Our target was a DUF5376 family protein from Comamonas, or possibly one domain of it.

Its sequence: MKLTFTWEKIAGGITPFCESSDQNEDGISLLACLLMDDGGRRYIETLSWIHDGLLRVDSVMRGCLSNSDWDREAWGAKIDGNEVKIYSLHNEYYCELIAVSTFRMALEAWENFIQSAPDMAVKKEISL

The antibody Fv we started from: VH: QVQLQQSGSEMARPGASVKLPCKASGDTFTDFIFHWVKQRHGHGPEWIGNIDPYDDEINYAEKFKNKVTLTVDRSSRTVYMHLSRLTSEDSAVYYCTRPFGSRGRLYWGQGTSLTVSS VL: DILMTQTPLSLPVSLGDQASISCRSSQNLLLGSNYQFLEWYLQRPGQSPKLLIYKALFRASGVPDRFSGSGSGTDFTLKISRVEAEDLGIYYCFQGLRIPVTFGGGTKLEIK

Predicted starting complex, target first:
């Protein structure tokens, strides 16, 4: 899986954007949807939300929790042992599975990217 | 929960100016870019422009840039839309909106009904 | 500017019918590989518009599953599987990708 992070001008605002090489039949990556889910807030104000997700992943990976549910505004993640189910909060059957280690790497990389200075010339690729 | 409080009705005479408030509650005011939308009776909505209370960046639709001025008062958590040189064509409902979810999803205020008549 | 064209302008139905509304944009609303900047709103009489569908495909919170969105790029469809009285009003498609952000002309869903 390859994630590509860019800065895009959307409706006049500079906003971090994520694409994945892994897409469903609709051409959609649910991981990318989850990462970009800011609930209408400024992306920088979502850092605490992402940090909470990382803490939940670490708690499950260390065995402090058997599972954890972490959600954004429209998308959620069920973290369970060795895998994460990313799903629509509106329809739990609209989902995808990834390894927990892959999910953690994606969250950490996104957290780092959105803290960097916005630059529309930047394209960051991450192999997972 | 975020709420956008607008005045219900405003009346004005042709040639006058009016200042329409939109007060945000429930969230940090500078978290969101605020948009204004005009809807004349029997017509679809038209985007007027937006303002970012974080850095005062403003964008106007070309049609409105000589009619409308957007301002912000951070202390009162209020965005204002100033309409000048009013005509009957300015009679409409004016909505204040802000993103509800990611990437263009809008939460709408209740609207201010402006009537411009002699 | 991105022109949003809706058809039909008026859609008379009986309660329980299926309804289908089309929206066409003058420019591609896909950013990257998977982000469709197309939304559907319902405006009931005397109310502000309320979000139904975002990213062309996904229901907003609290929207009944009888509403579904489909389409990609420039051609989009909203379907209502069984029209209820609360569904009557004017439907607007909306693009939020490029300023000026623009709405379709509307489709009035009304009783025959």
């Amino acid at each position: 899986m390859k994630l590509t992070f860019t800065w895009e001008k959307i409706a006049g605002g500079i906003t971090p954007f994520c694409e994945s090489s892994d897409q469903n039949e609709d051409g959609i990556s649910l991981l990318a949807c989850l990462l970009m889910d800011d609930g209408g807030r400024r992306y920088i104000e979502t850092l605490s939300w992402i940090h909470d997700g990382l803490l939940r992943v670490d708690s499950v990976m260390r065995g402090c929790l058997s599972n954890s549910d972490w959600d954004r505004e429209a998308w959620g993640a069920k973290i369970d042992g060795n895998e994460v189910k990313i799903y629509s909060l509106h329809n739990e059957y609209y989902c995808e599975l990834i390894a927990v280690s892959t999910f953690r790497m994606a969250l950490e990389a996104w957290e780092n990217f959105i803290q960097s200075a916005p630059d529309m010339a930047v394209k960051k690729e991450i192999s997972l | 929960q975020v709420q956008l409080q607008q005045s219900g009705s405003e009346m004005a005479r042709p040639g006058a100016s009016v200042k329409l408030p939109c007060k945000a509650s429930g969230d940090t005011f500078t978290d969101f870019i605020f948009h204004w939308v005009k809807q004349r009776h029997g017509h679809g909505p038209e985007w007027i422009g937006n303002i970012d209370p974080y850095d005062d960046e403003i964008n106007y639709a070309e049609k409105f840039k000589n009619k409308v001025t957007l301002t912000v008062d951070r202390s009162s958590r209020t965005v204002y839309m100033h309409l000048s040189r009013l005509t009957s064509e300015d009679s409409a409902v004016y909505y204040c909106t802000r993103p509800f979810g990611s990437r263009g999803r809008l939460y709408w205020g209740q609207g201010t009904s402006l009537t411009v008549s002699s | 500017d991105i022109l949003m064209t809706q058809t039909p302008l008026s859609l008379p139905v009986s309660l329980g019918d299926q309804a289908s509304i089309s929206c066409r944009s003058s420019q591609n609303l896909l950013l990257g590989s998977n982000y469709q900047f197309l939304e559907w709103y319902l405006q009931r009489p005397g109310q502000s518009p309320k979000l139904l569908i975002y990213k062309a495909l996904f229901r907003a919170s609290g929207v009944p599953d009888r509403f579904s969105g489909s389409g990609s790029g420039t051609d989009f469809t909203l379907k209502i599987s069984r029209v209820e009285a609360e569904d009557l009003g004017i439907y607007y498609c909306f693009q939020g990708l490029r300023i000026p952000v623009t709405f379709g002309g509307g489709t009035k869903l009304e009783i025959k």

The site spanned strands, helices and loops, with hydrophobic side chains such as I10, F17, I28 and M36 alongside the charged E19, R41 and R42. Numbering runs sequentially along each chain, without an antibody scheme. Binder residues carry VH or VL, and unlabelled ones belong to the target. All the structures and binding effects came from computation, and none was measured. Each variant was built on the best design so far, the incumbent, and compared with it.

We began with VH N59T, at a CDR-H2 asparagine with no lasting target contact. Predicted binding was preserved. The threonine found no partner either, which probably explained the tie.

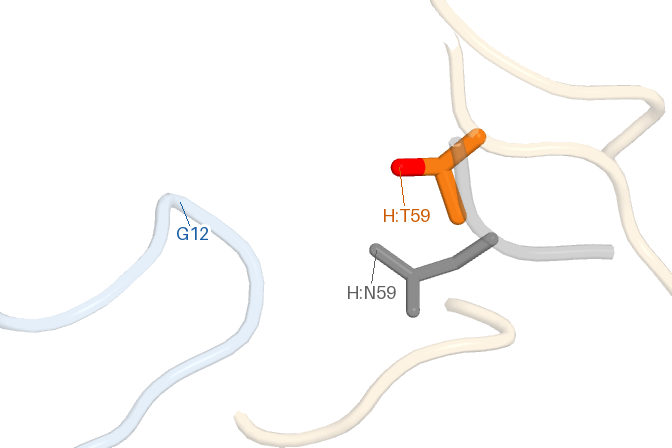
VH N59T near G12, with the old side chain gray, the new one orange and target residues blue. The close-ups each come from a single predicted structure, whose polar contacts are dashed; some don't hold up in repeat predictions, and the text doesn't count them.

VH S102A replaced a CDR-H3 serine that hydrogen-bonded to the backbone of D38 and G39. The variant gave parity in predicted affinity. Alanine lost those bonds, so they were either dispensable or offset by new contacts elsewhere, including a salt bridge from VH D27 to R41.

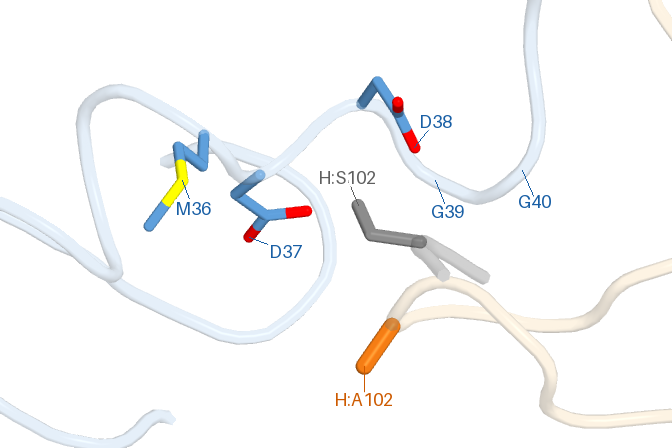
VH S102A beside the target stretch from M36 to G40.

VL F58L changed a CDR-L2 ring resting against I28, W75 and Y94. The complex was expected to form as readily as before. Leucine reached the same residues, suggesting that this patch accepted a hydrophobic side chain with or without a ring.

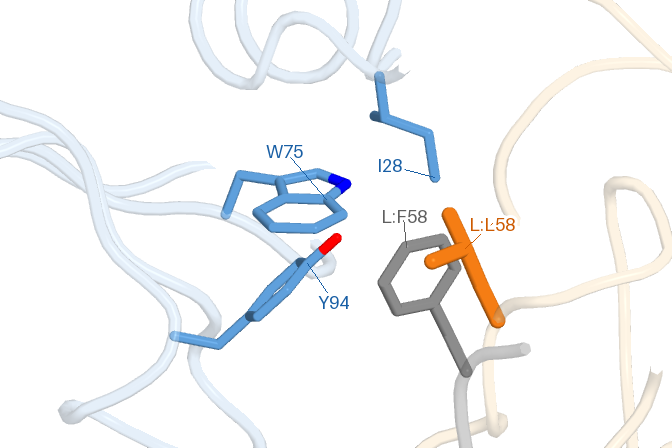
VL F58L with I28, W75 and Y94.

VH S102R returned to the serine bonded to D38 and G39. The computed call was no difference. Arginine lay against A74 and formed no salt bridge, while VH R103 lost its hold on P16 and M36, so contacts seemed merely to have been traded.

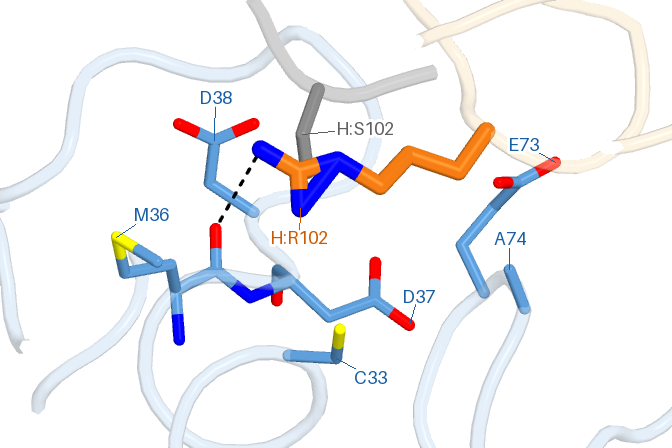
VH S102R near D37, D38, E73 and A74, with the old binder laid onto the new pose.

VH D52Y removed a CDR-H2 aspartate that formed a salt bridge with R42. Modelled binding held level. Tyrosine made no stable contact, so the bridge apparently contributed little on balance.

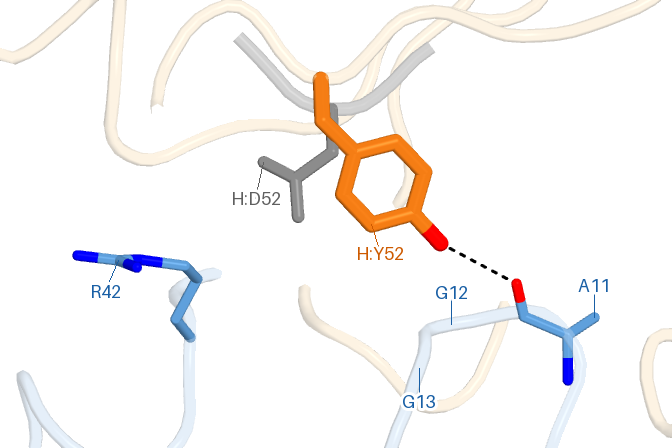
VH D52Y with A11, G12, G13 and R42.

VL A60V enlarged a CDR-L2 alanine that only grazed H90. Predicted affinity came out even. Valine kept no consistent contact, as might be expected at the rim of an interface.

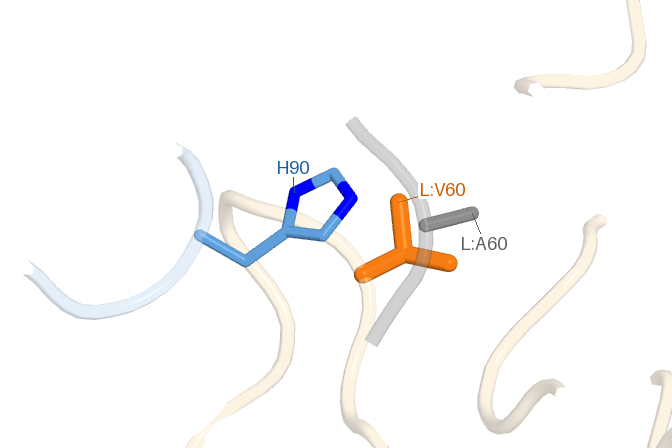
VL A60V near H90.

VL S33A took the hydroxyl from a CDR-L1 serine that hydrogen-bonded to E19 and Q23. The complex was predicted to form just as readily, and the starting design remained the incumbent. Alanine retained the bond from its backbone to E19, so the hydroxyl looked expendable.

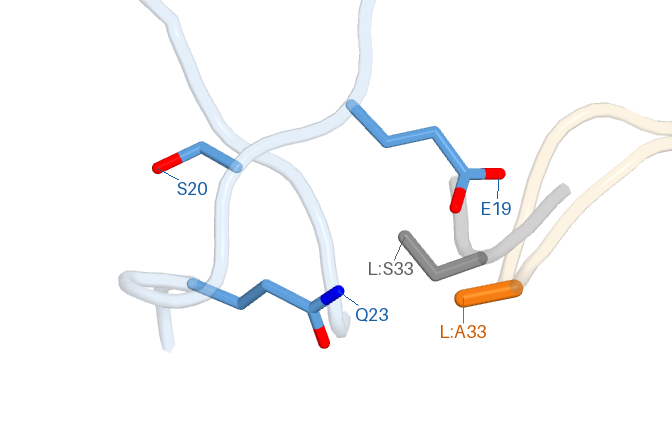
VL S33A with E19, S20 and Q23.

Next, VL L31F, VL R59K and VL I99V came together. The leucine lay across E8, I10 and F17, the arginine brushed H90, and the isoleucine touched A11. The computed call was worse, and the variant was dropped. Each replacement kept the same partners, so the contacts did not explain the loss.

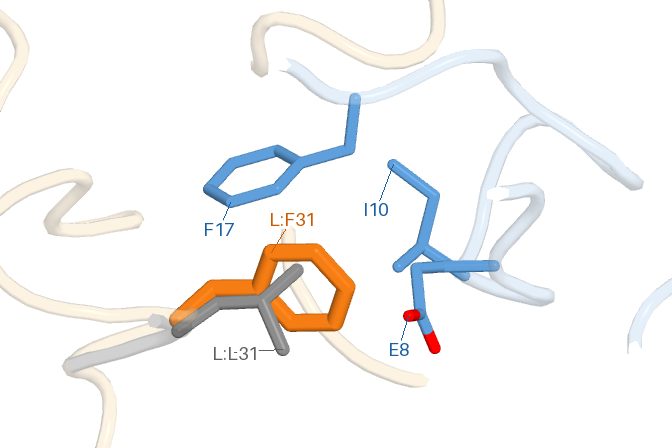
VL L31F against E8, I10 and F17.

Another variant combined VH D31S, VL S33D and VL G96Q. The aspartate formed a salt bridge with R41 but sat near the like charge of E45, the serine bonded to E19 and Q23, and the glycine skimmed I10 and A11. Predicted binding was diminished. VH S31 traded the bridge for hydrogen bonds to R41 and E45, while VL Q96 hardly reached A11. VL D33 lost the bonds to E19 and set a negative charge beside it. That repulsion was a plausible cause, though no substitution was tested alone.

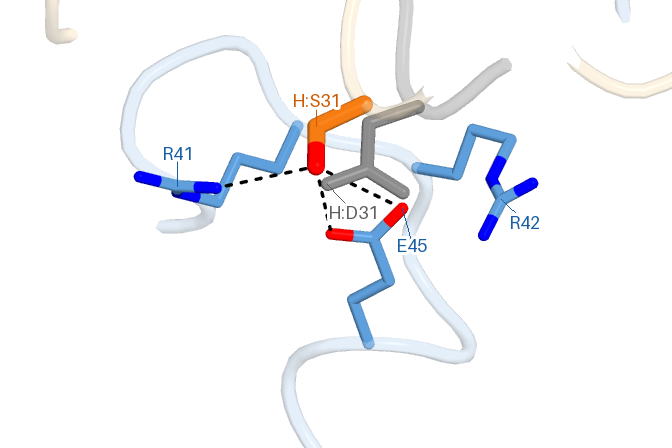
VH D31S with R41, R42 and E45.

VL N34Q lengthened a CDR-L1 asparagine that leaned on I28. It brought a gain in predicted affinity and became the incumbent. Glutamine touched both I28 and S29 and hydrogen-bonded to the S29 backbone, perhaps because the extra methylene put its amide within reach. VH D27 and VH D31 also gained contacts with R41.

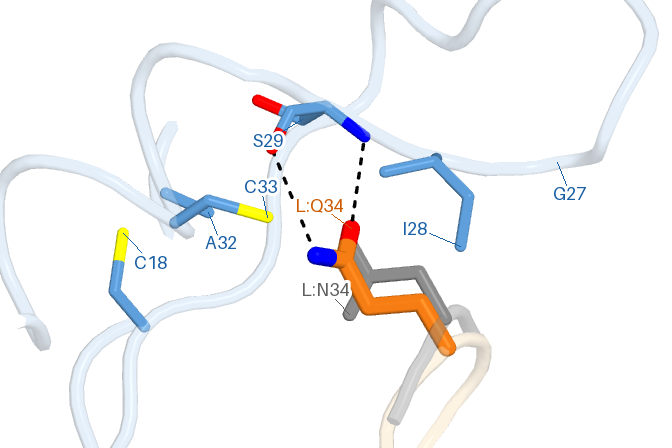
VL N34Q with G27, I28, S29 and nearby target residues.

Then came VH R103M, VH R105S and VL F37Y. In the incumbent, VH R103 had no settled contact, VH R105 formed a salt bridge with E73, and VL F37 touched I10 and F17. The complex was expected to form more readily, and all three were carried forward. Methionine nestled against E73 and A74, serine made no lasting contact, and tyrosine kept only I10. VL Q34 shifted from I28 toward E19. Replacing an idle charge with a side chain that packed may have helped, but the credit could not be divided.

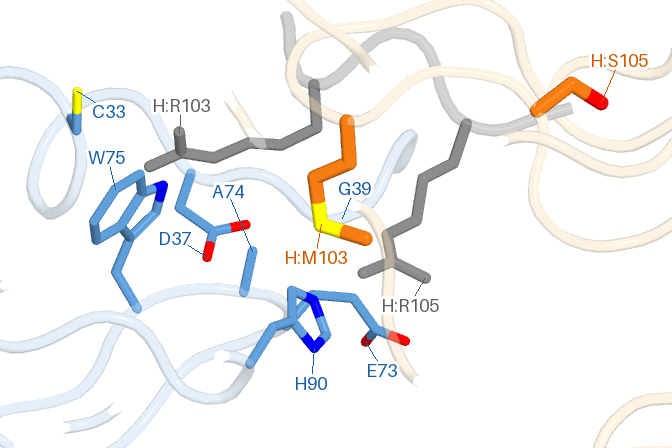
VH R103M and VH R105S near D37, E73, A74 and W75.

VH F32Q, VH S102H and VL L31Y followed. The CDR-H1 phenylalanine rested on G40 and R41, the serine now only skirted M36 through G39, and the leucine covered E8, I10 and F17. The computed call was far worse, so the incumbent stayed. Glutamine gave up both partners and scarcely reached R42. Tyrosine bonded to T6 but lost I10. Histidine made new contacts with T15, P16, F17, M36 and D38, while VL Y35 lost F17. Disrupted packing may have outweighed the additions, though no single substitution could be blamed.

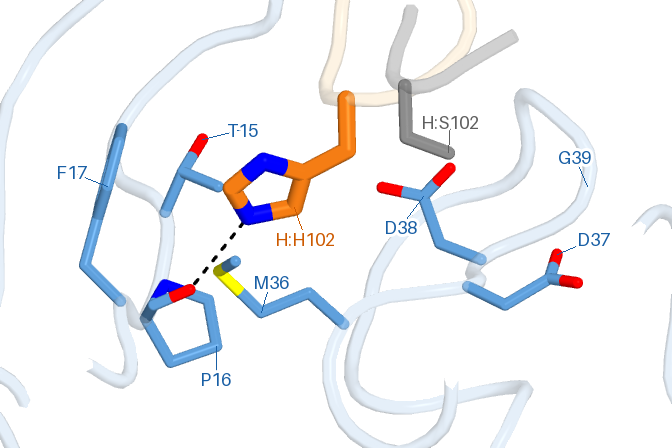
VH S102H with T15, P16, F17, M36 and D38.

VL Q34N restored the asparagine where glutamine now touched E19 and Q23 and bonded to E19 and the S20 backbone. Predicted binding was preserved, and the incumbent kept its glutamine. Asparagine found the G27 backbone instead. Either amide could apparently find a partner, so the earlier advantage of length seemed to depend on the surrounding residues.

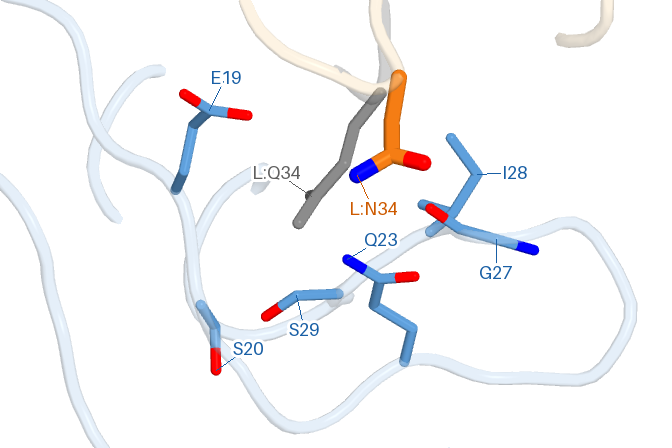
VL Q34N among E19, S20, Q23 and G27.

VL L31M, VL S33A and VL Y35V all altered CDR-L1. The leucine sat on E8, I10 and F17, and the serine bonded to E19. The tyrosine lay against F17, I28, C33 and M36 and bonded to the S29 backbone. The variant showed a loss of predicted affinity and was set aside. Methionine kept the same partners and alanine kept its backbone bond, but valine reached only F17. Losing the ring was the likeliest cause, although it was not isolated.

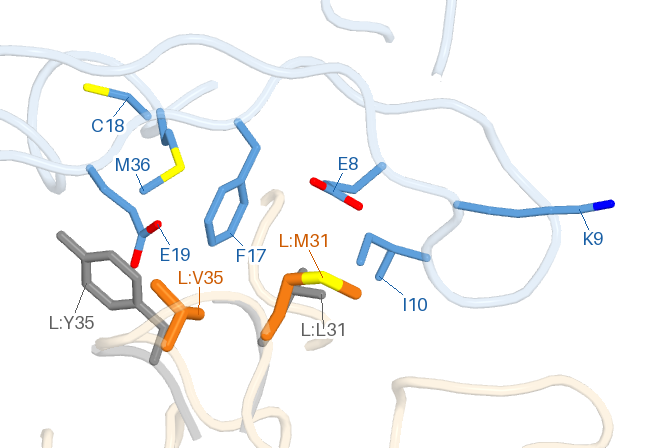
VL Y35V and VL L31M with E8, I10, F17 and M36.

VL Y35F removed just the hydroxyl from that tyrosine, with its bond to S29 and its ring among F17, I28, C33 and M36. The complex was predicted to form more readily, and this variant became the incumbent. Phenylalanine kept that packing and added A32, while VL Q34 took up a bond to the S29 backbone. The largely nonpolar pocket probably suited a plain ring, especially with a neighbour supplying the hydrogen bond.

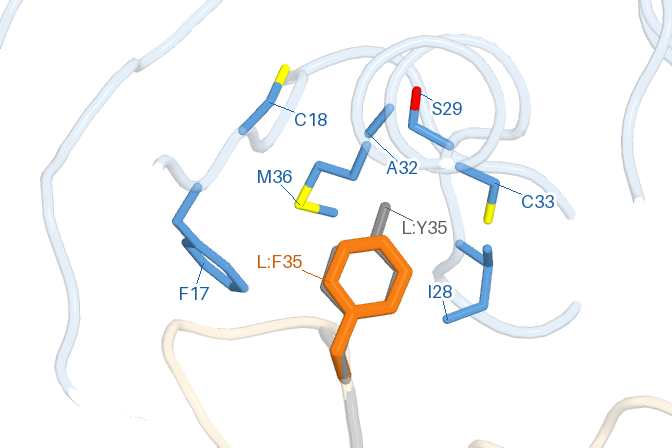
VL Y35F with F17, I28, S29, A32, C33 and M36.

That was the best design overall, carrying VH R103M, VH R105S, VL N34Q, VL Y35F and VL F37Y. It was predicted to bind far better than the start, and its interface was modelled with confidence.

Its sequences: VH: QVQLQQSGSEMARPGASVKLPCKASGDTFTDFIFHWVKQRHGHGPEWIGNIDPYDDEINYAEKFKNKVTLTVDRSSRTVYMHLSRLTSEDSAVYYCTRPFGSMGSLYWGQGTSLTVSS VL: DILMTQTPLSLPVSLGDQASISCRSSQNLLLGSQFQYLEWYLQRPGQSPKLLIYKALFRASGVPDRFSGSGSGTDFTLKISRVEAEDLGIYYCFQGLRIPVTFGGGTKLEIK

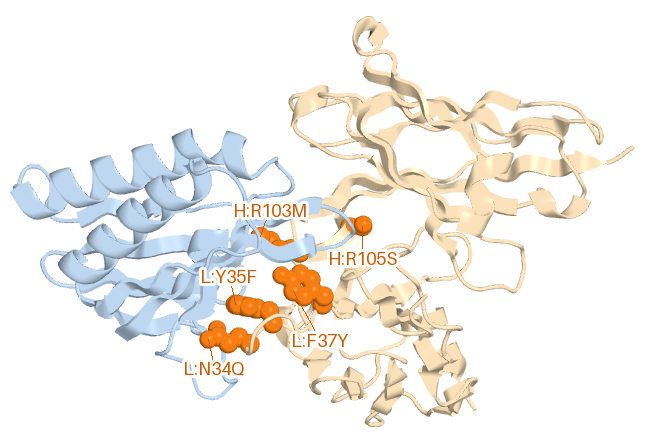
The final complex, with the target pale blue, the binder pale orange and the substituted side chains as orange spheres.

So what did this target want? The predictions favored hydrophobic packing centred on CDR-L1, most clearly a phenylalanine at VL 35 against F17, I28, A32, C33 and M36. Around it, they favored an amide at VL 34 to bond with the target backbone, and accepted phenylalanine or leucine at VL 58 against I28, W75 and Y94. Leucine at VL 31 covered I10 and F17, and every variant replacing it fared worse, though always alongside other substitutions.

In the heavy chain, the best model kept VH F32 on G40 and R41 and VH D31 paired with R41, and added a methionine at VH 103 against A74. The salt bridge at VH 52 and the hydroxyls at VH 102 and VL 33 could each be lost without predicted cost. On the evidence of combined variants only, the predictions argued against a small side chain at VL 35, an acid at VL 33 beside E19, and giving up the ring at VH 32.